# Side-chain replacements in a minibinder against a Calx-beta domain-containing protein

Target, a Calx-beta domain-containing protein from Bacteroidia (possibly a single domain of it): MKKIIVMLLALVALCGCQKEEFEGFDMPFVKVTTTTGASQTVVLSNVNNINTYVVSVSSKMLTTALVVNYEIVVGDGLQEGVDYELVTTGNQLTFEPGIYDMPIRIKWLAHPVDETKDNTLTIRLTGNSQNLHLGVPGPDGLQKQLVIEKKN

Starting binder, 75 residues: MSEEVKEIKREIYRSYFLRLDDIFSILRKLRVEVMREAKEASGEVKEYLEEIDETLEFMEEIVLALKYILYKLNQ

Predicted complex (target, then binder):
Amino acid sequence: MKKIIVMLLALVALCGCQKEEFEGFDMPFVKVTTTTGASQTVVLSNVNNINTYVVSVSSKMLTTALVVNYEIVVGDGLQEGVDYELVTTGNQLTFEPGIYDMPIRIKWLAHPVDETKDNTLTIRLTGNSQNLHLGVPGPDGLQKQLVIEKKN
Amino acid sequence: MSEEVKEIKREIYRSYFLRLDDIFSILRKLRVEVMREAKEASGEVKEYLEEIDETLEFMEEIVLALKYILYKLNQ
Repeated sequence: MKKIIVMLLALVALCGCQKEEFEGFDMPFVKVTTTTGASQTVVLSNVNNINTYVVSVSSKMLTTALVVNYEIVVGDGLQEGVDYELVTTGNQLTFEPGIYDMPIRIKWLAHPVDETKDNTLTIRLTGNSQNLHLGVPGPDGLQKQLVIEKKN
Repeated sequence: MSEEVKEIKREIYRSYFLRLDDIFSILRKLRVEVMREAKEASGEVKEYLEEIDETLEFMEEIVLALKYILYKLNQ
């Protein structure tokens, strides 16, 4: 795809062209990240804090609600009620038209971890009601999950 | 081009894709705000706000084309 294609698209846009010519470029997806867009982050084991993580929709304007499903996968080094508490409960988020970011909030509890164990909590997208791609389109599924490691 | 170089290039093109996706999200969020304002407006102001939204839609389509090109490079 060369400069000619870009010039044709610009010309089409200026002339108010048909939506049909752009439909082949649409690659909608859903993602989960920190507020800064990271797919991996660390929390310290000596702090009590409620952290906000973001599920986002990269799509054209929604005309109907989008339901995004997710799961929380916890390593063997972390225990609910001891190391963390889920403030956002359940396993799905509903994006009404006009809403493209929604929070998942987790309360991290001050409690040291066993460094020999899997001290991660992963928020993983599992599906959605409009069959949008999970994570960034491409072979590696970037941002289809967010890995949070609790460290001493 | 070695497999190591190809993988490094894929990482670079994915970074560009993510930057363009941020731009796309900004455009869409702006469209939401503009149309919310247009809903409350009347007359000539409403018509201009609707023209702004229509122009932002064209910008979104251009950004989608750029993201597609970068996606193809990352194959």

The site combined strand residues of the target, including Phe29, Val57 and Ser58, with loops bearing Phe25 and Met27, Ser59 and Lys60, and the stretch from Val136 to Leu142. The binder faced it with two helices. All structures and binding outcomes here came from computational prediction, and none was measured. Each step made replacements in the running best, initially the starting binder, and was compared with it.

## Step 1

Ala65Phe and Tyr71Phe, both in helix 2, left predicted binding essentially unchanged. The larger side chain at 65 still lay against the target's Phe25. Without its hydroxyl, the ring at 71 kept its contacts with the target's Met27, Pro137 and Gly138. The starting binder remained the running best.

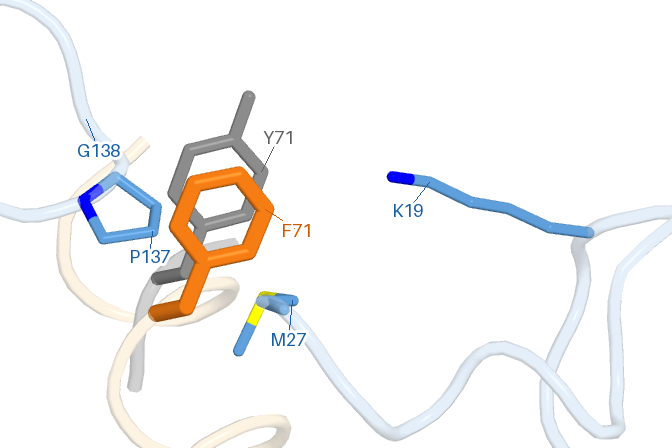
Tyr71Phe near the target's Met27, Pro137 and Gly138, with the old side chain gray, the new one orange and target residues blue. Throughout, dashed lines are the polar contacts of just the one model drawn; the text counts only contacts that most of the models share.

## Step 2

Phe17Trp and Arg28Asn in helix 1, with Phe58Trp and Tyr71Ser in helix 2, greatly reduced predicted binding and were discarded. The variant could not be placed reliably, so its contacts were unknown. Previously, Phe17 had nestled among the target's Met27, Phe29, Val136 and Pro137, and Arg28 had hydrogen-bonded to the backbone of Val57 and Ser59. Disturbing these alongside the Tyr71 ring may have cost too much; Phe58 had no steady partner.

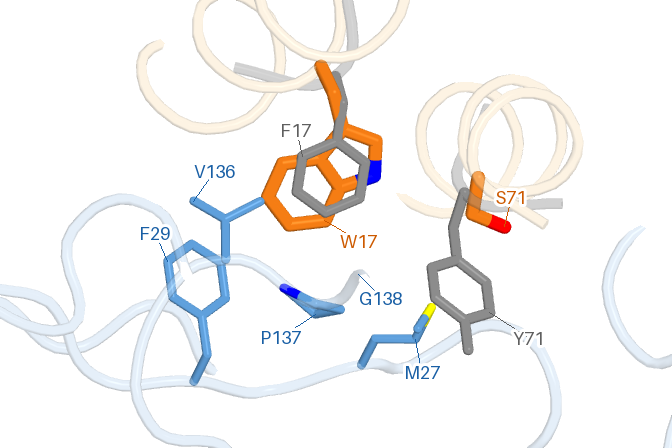
Phe17Trp and Tyr71Ser with the target's Met27, Phe29, Val136, Pro137 and Gly138.

## Step 3

With Leu64Phe alone, in helix 2, predicted binding was reduced. The ring rested on the target's Lys60 as leucine had. The binder's Ala65 lost the target's Phe25, while helix 1 gained contacts with Ser58 and Met61. The bulkier ring may have nudged the helices into a poorer fit, and leucine was kept.

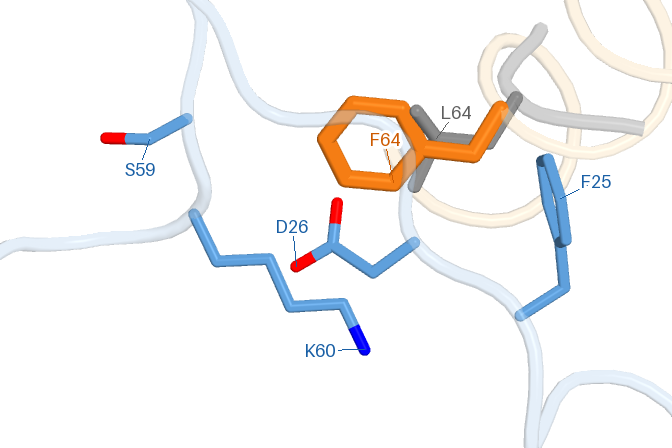
Leu64Phe beside the target's Phe25, Asp26, Ser59 and Lys60.

## Step 4

Glu57Asn, Phe58Ala, Glu61Lys and Ile62Val, all in helix 2, made no appreciable difference to predicted binding. The salt bridges from Glu57 to the target's Lys19 and from Glu61 to its Lys60 disappeared, while positions 58 and 62 stayed off the interface. Those bridges were perhaps dispensable here, or were offset by new packing such as the binder's Phe17 on the target's Phe25. The running best stood.

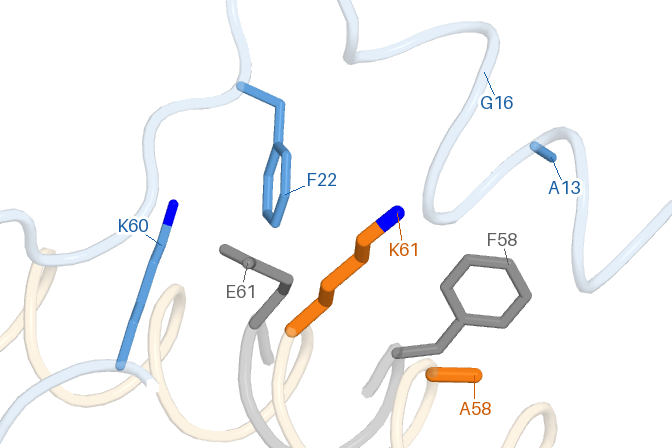
Glu61Lys and Phe58Ala with the target's Ala13, Gly16, Phe22 and Lys60.

## Step 5

Phe24Ile in helix 1 and Glu61Tyr in helix 2 reduced predicted binding and were dropped. Isoleucine did not maintain the ring's contact with the target's Ser59. Tyr61 lay against the target's Lys19 and Phe22 but gave up the Lys60 salt bridge. Since step 4 had tolerated losing that bridge, suspicion fell more on position 24, although neither replacement was isolated.

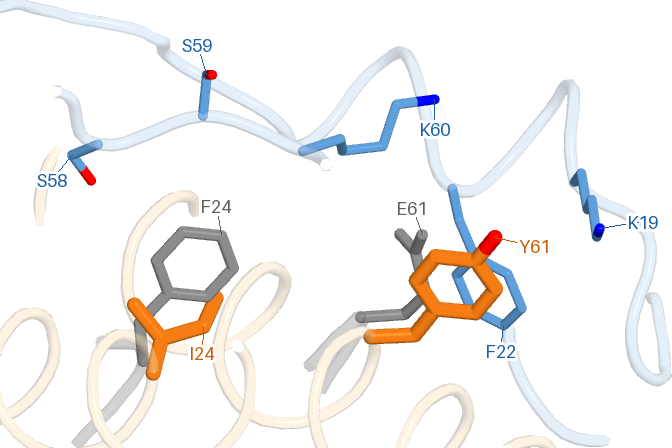
Glu61Tyr and Phe24Ile near the target's Lys19, Phe22, Ser59 and Lys60.

## Step 6

Arg14Tyr, in helix 1, improved predicted binding and gave a new running best. Arginine had formed a salt bridge with the target's Asp140 and touched Leu142. Tyrosine packed against Val136, Asp140 and Leu142, and hydrogen-bonded to both the backbone and side chain of Asp140. A ring with a hydroxyl seemed well suited to this partly greasy, partly polar loop. The binder's Arg10 also took over the salt bridge, and its Tyr13 settled on the target's Pro137.

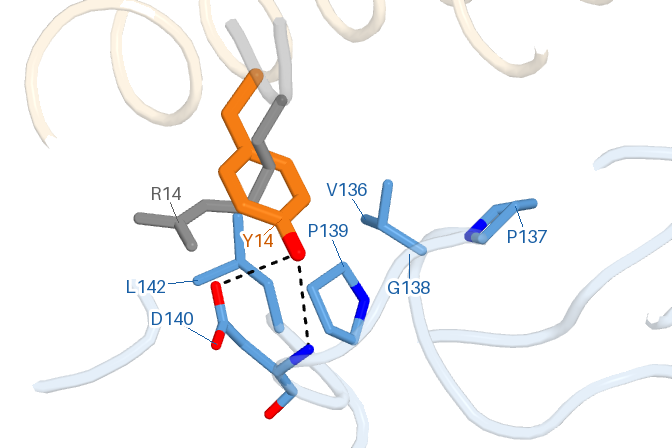
Arg14Tyr at the target loop containing Val136, Pro137, Asp140 and Leu142.

## Step 7

Predicted binding was sharply reduced by Tyr14Arg, Phe17Leu, Leu18Ile and Glu54Gln. The binder shifted, and Arg14 returned to its former contacts. Leu17 held only the target's Val136, letting go of Met27, Phe29 and Pro137. Ile18 touched the target's Leu142, and Gln54 had no steady partner. The reversal at 14 probably explained part of the loss, with thinner packing at 17 a plausible addition. Nothing was retained.

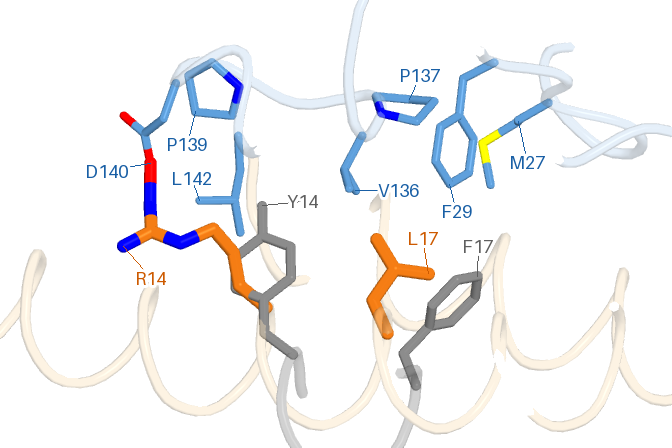
Tyr14Arg and Phe17Leu with the target's Met27, Phe29, Val136, Asp140 and Leu142.

## Step 8

Tyr14Lys and Arg31Trp, both in helix 1, greatly reduced predicted binding and were rejected. No trustworthy binding arrangement emerged. Lysine could in principle pair with the target's Asp140, but it lacked tyrosine's flat packing surface. Arg31 had only grazed the target's Met61, and the effect of a bulky tryptophan there could not be separated.

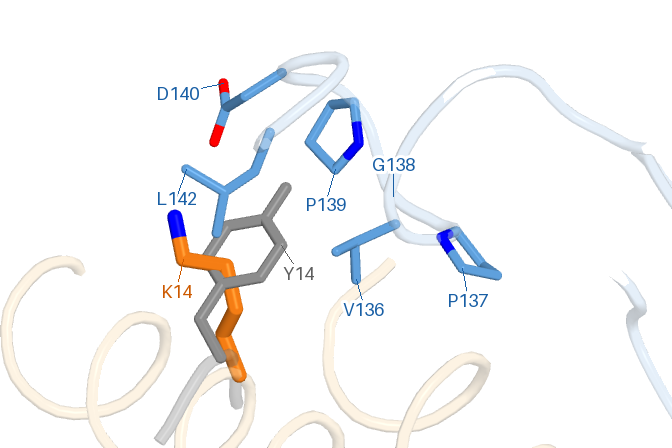
Tyr14Lys, overlaid on the earlier design's pose, near the target's Val136, Asp140 and Leu142.

## Step 9

Met35His in helix 1 and Ala65Phe in helix 2 improved predicted binding, and both entered the running best. Histidine kept methionine's contact with the target's Met61. Ala65 had by then no steady partner, whereas phenylalanine reached the target's Phe22 and Phe25. Aromatic packing was an attractive explanation, but Ala65Phe had also been part of the neutral step 1, so His35 or the surrounding sequence may have mattered.

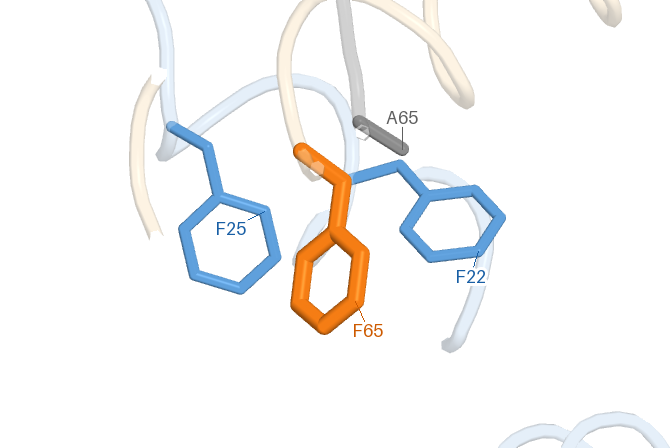
Ala65Phe beside the target's Phe22 and Phe25.

## Step 10

After Phe58Ile and Tyr71Met in helix 2, predicted binding was reduced, and the pair was set aside. Position 58 again had no steady contact. Met71 touched the target's Met27 but lost Pro137. Rings often stack well on proline, and phenylalanine had preserved that contact in step 1, so the missing ring was a likely contributor.

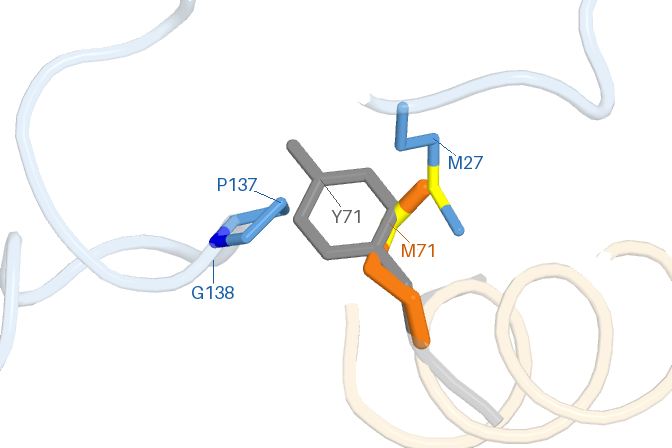
Tyr71Met with the target's Met27, Pro137 and Gly138.

## Step 11

Ile26Ala, Glu57Asp, Glu61Asp and Lys67Arg together improved predicted binding and were all carried forward. Ala26, in helix 1, stayed clear of the target. In helix 2, Asp57 gained a salt bridge to the target's Lys60, while Asp61 kept that pairing and traded contact with Phe22 for Phe25. Lys67 had only brushed the target, but arginine, with more hydrogen-bond donors, engaged Ser58 and the backbone of Asp26 and Met27. Either polar network could have supplied the gain.

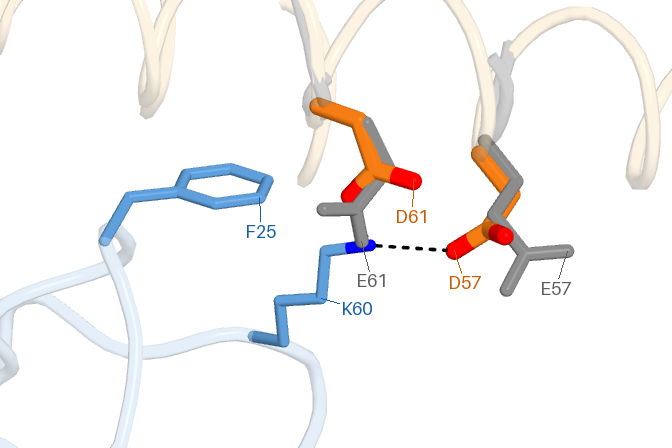
Glu61Asp and Glu57Asp near the target's Phe25 and Lys60, with the old binder overlaid on the new pose.

## Step 12

Phe24Trp, Arg28Ala, Leu64Phe and Tyr68Glu left predicted binding much reduced and were abandoned. The binder moved, with Trp24 spreading across the target's Val57, Ser58, Ser59 and Tyr100, and Phe64 trading Phe25 for Ser59. Ala28 could not make arginine's hydrogen bonds to the target backbone. Glu68 lost tyrosine's hydrogen bond to the target's Gln18 and its packing on Met27. The added bulk apparently did not compensate for these losses.

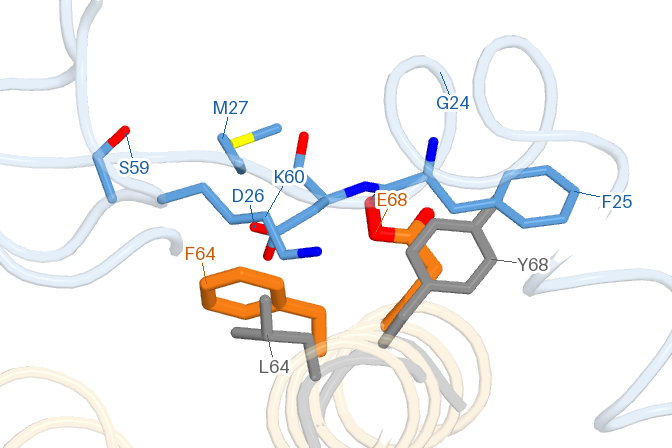
Tyr68Glu and Leu64Phe near the target's Phe25, Asp26, Met27 and Lys60, with the old binder overlaid on the new pose.

## Step 13

Phe65Met and Arg67Lys, in helix 2, reduced predicted binding. Phe65 had come to lie against the target's Leu8, Leu9 and Phe25, and methionine kept these while adding Val12. Lys67, however, lost arginine's hydrogen bonds to the target's Asp26, Met27 and Ser58. That looked the likelier cause, suggesting that positive charge alone was insufficient. The running best was kept.

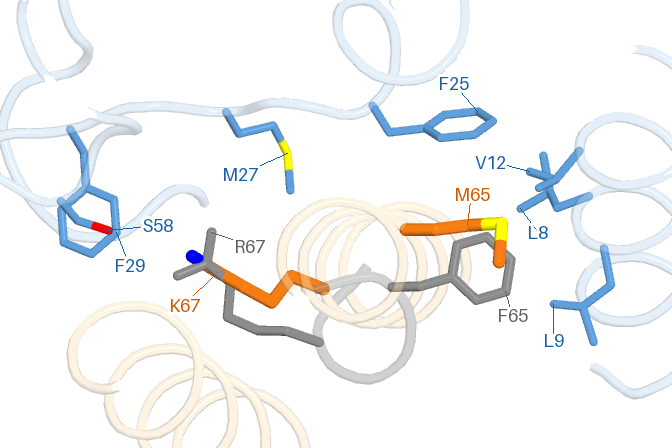
Phe65Met and Arg67Lys with the target's Leu8, Leu9, Phe25, Met27 and Ser58.

## Step 14

Predicted binding was about the same with Arg31Met, in helix 1. Arginine had sat near the like-charged Lys60 of the target, and methionine instead packed on Met61. Removing a possible repulsion brought no clear benefit, perhaps because flexible, charged side chains can be screened by water. Arg31 stayed.

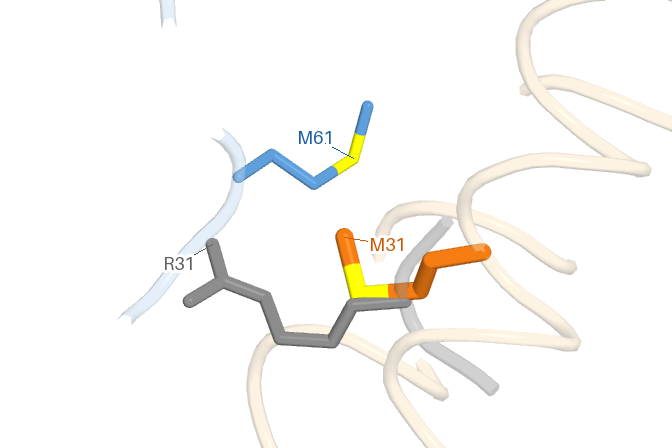
Arg31Met next to the target's Met61.

## Step 15

Phe24Tyr, in helix 1, reduced predicted binding and was not adopted. Phenylalanine had packed on the target's Ser59 and Lys60. Tyrosine hydrogen-bonded to the backbone of both but stopped packing on Lys60, and the binder's Asp57 lost its salt bridge to that lysine. Accommodating the hydroxyl seemed to cost more than its hydrogen bonds returned.

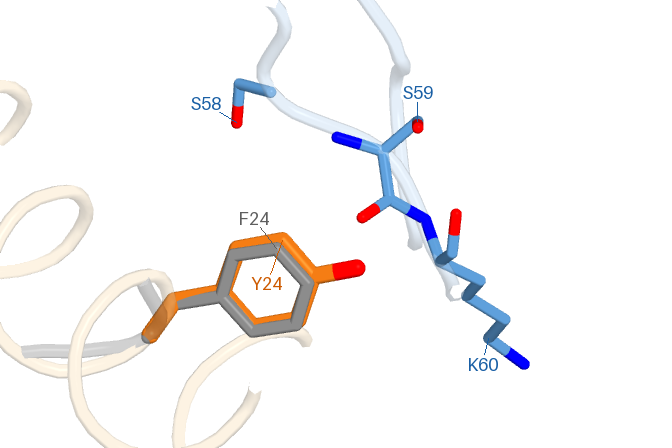
Phe24Tyr at the target's Ser58, Ser59 and Lys60, with the old binder overlaid on the new pose.

## Step 16

The combination of Arg31Met, Asp57Trp, Ile69Gly and Tyr71Ile strongly reduced predicted binding and was discarded. Met31, neutral alone, again touched the target's Met61. Trp57 forfeited the salt bridge to the target's Lys60 and barely reached Lys19, while Ile71 still contacted Met27 and Pro137. Position 69 had no steady partner, but glycine may have weakened helix 2.

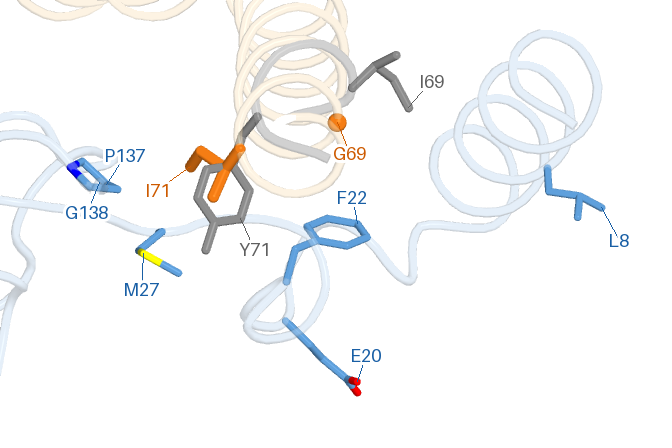
Tyr71Ile and Ile69Gly with the target's Leu8, Phe22, Met27 and Pro137.

## Step 17

With Tyr14Glu, His35Gln, Asp61Asn and Arg67Lys, predicted binding was greatly reduced. Glu14 put a negative charge beside the target's Asp140, and Gln35 scarcely met its Met61. Asn61 offered the target's Lys60 a hydrogen bond in place of a salt bridge, and Lys67 again lacked arginine's hydrogen bonds. Any of these could have contributed, and none was kept.

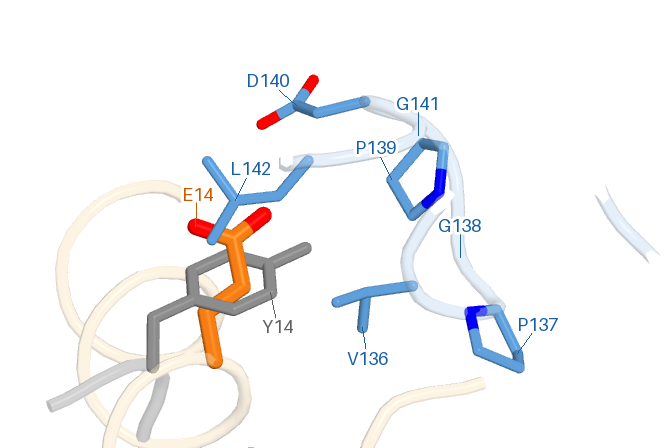
Tyr14Glu near the target's Val136, Asp140 and Leu142.

## Step 18

Asp21His, His35Trp, Asp57Asn and Lys72Gln substantially reduced predicted binding, leaving the running best in place. His21 packed on the target's Phe29 and Lys31 but lacked aspartate's hydrogen bond to Ser58. Trp35 extended beyond the target's Met61 to Pro97 and Gly98. Asn57 lost the Lys60 salt bridge, and Gln72 lost a faint contact with Gln18. The binder's Phe24 also left the target's Ser59 and Lys60, suggesting a wider disturbance.

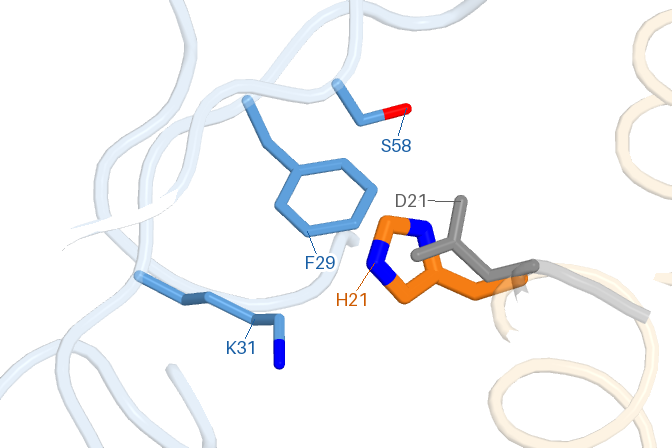
Asp21His with the target's Phe29, Lys31 and Ser58.

## Step 19

Phe17Asp, Asp57Tyr, Leu64Tyr and Phe65Ile severely reduced predicted binding and were rejected. The predicted placement was too uncertain to yield contacts. Aspartate at 17 would have put a charge into a hydrophobic patch of the target, while the helix 2 replacements removed a partner for its Lys60 and reshaped the packing on Phe25. Their separate effects were unresolved.

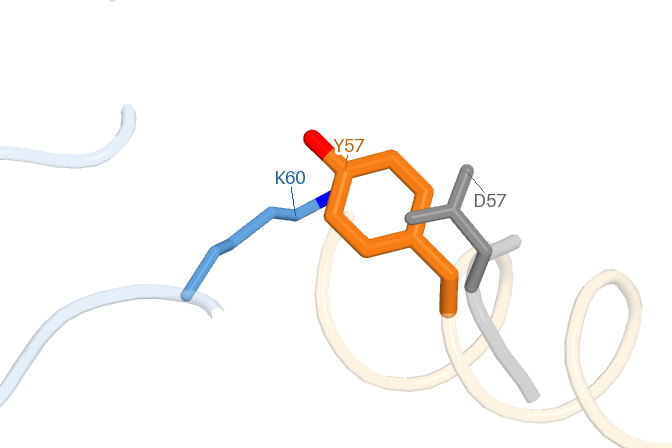
Asp57Tyr, overlaid on the earlier design's pose, near the target's Lys60.

## The resulting design

The overall best came from step 11: MSEEVKEIKREIYYSYFLRLDDIFSALRKLRVEVHREAKEASGEVKEYLEEIDETLDFMEDIVLFLRYILYKLNQ

It carried Arg14Tyr, Ile26Ala, Met35His, Glu57Asp, Glu61Asp, Ala65Phe and Lys67Arg. Its predicted binding was greatly improved over the start, and its interface was modelled with confidence.

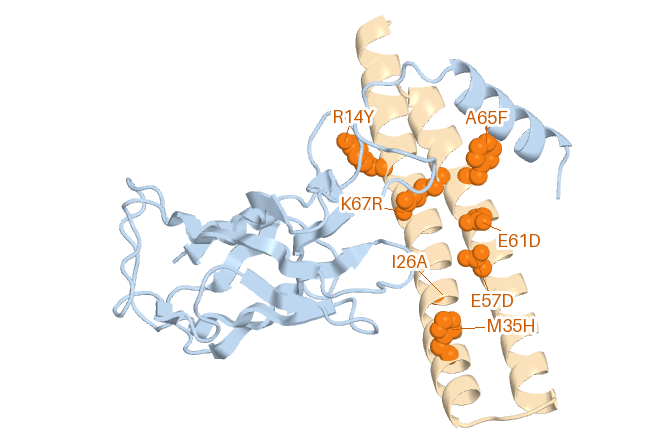
The final complex, with the target pale blue, the binder pale orange and side chains that differ from the start as orange spheres.

## What the predictions favored for this target

On helix 1, the predictions favored tyrosine at 14 against the target's Val136, Asp140 and Leu142, the only gain traced to a single replacement. They also favored Phe17 on the target's hydrophobic patch and Phe24 against Ser59 and Lys60. The binder's Asp21 and Arg28 supplied hydrogen bonds around the target's Val57 to Ser59, and its His35 rested on Met61.

On helix 2, the favored pattern was aspartates at 57 and 61 facing the target's Lys60, leucine at 64, and arginine at 67 reaching the target backbone. Aromatic rings at 65, 68 and 71 covered the target's Phe25, Met27 and Pro137. Most of these preferences rested on grouped replacements and were correspondingly tentative.

The predictions argued most directly against phenylalanine at 64 and tyrosine at 24. Charged residues at 14, a return to lysine at 67, and any departure from Phe17 also accompanied reduced predicted binding. Added contacts or hydrogen bonds were no guarantee of improvement when they displaced existing ones.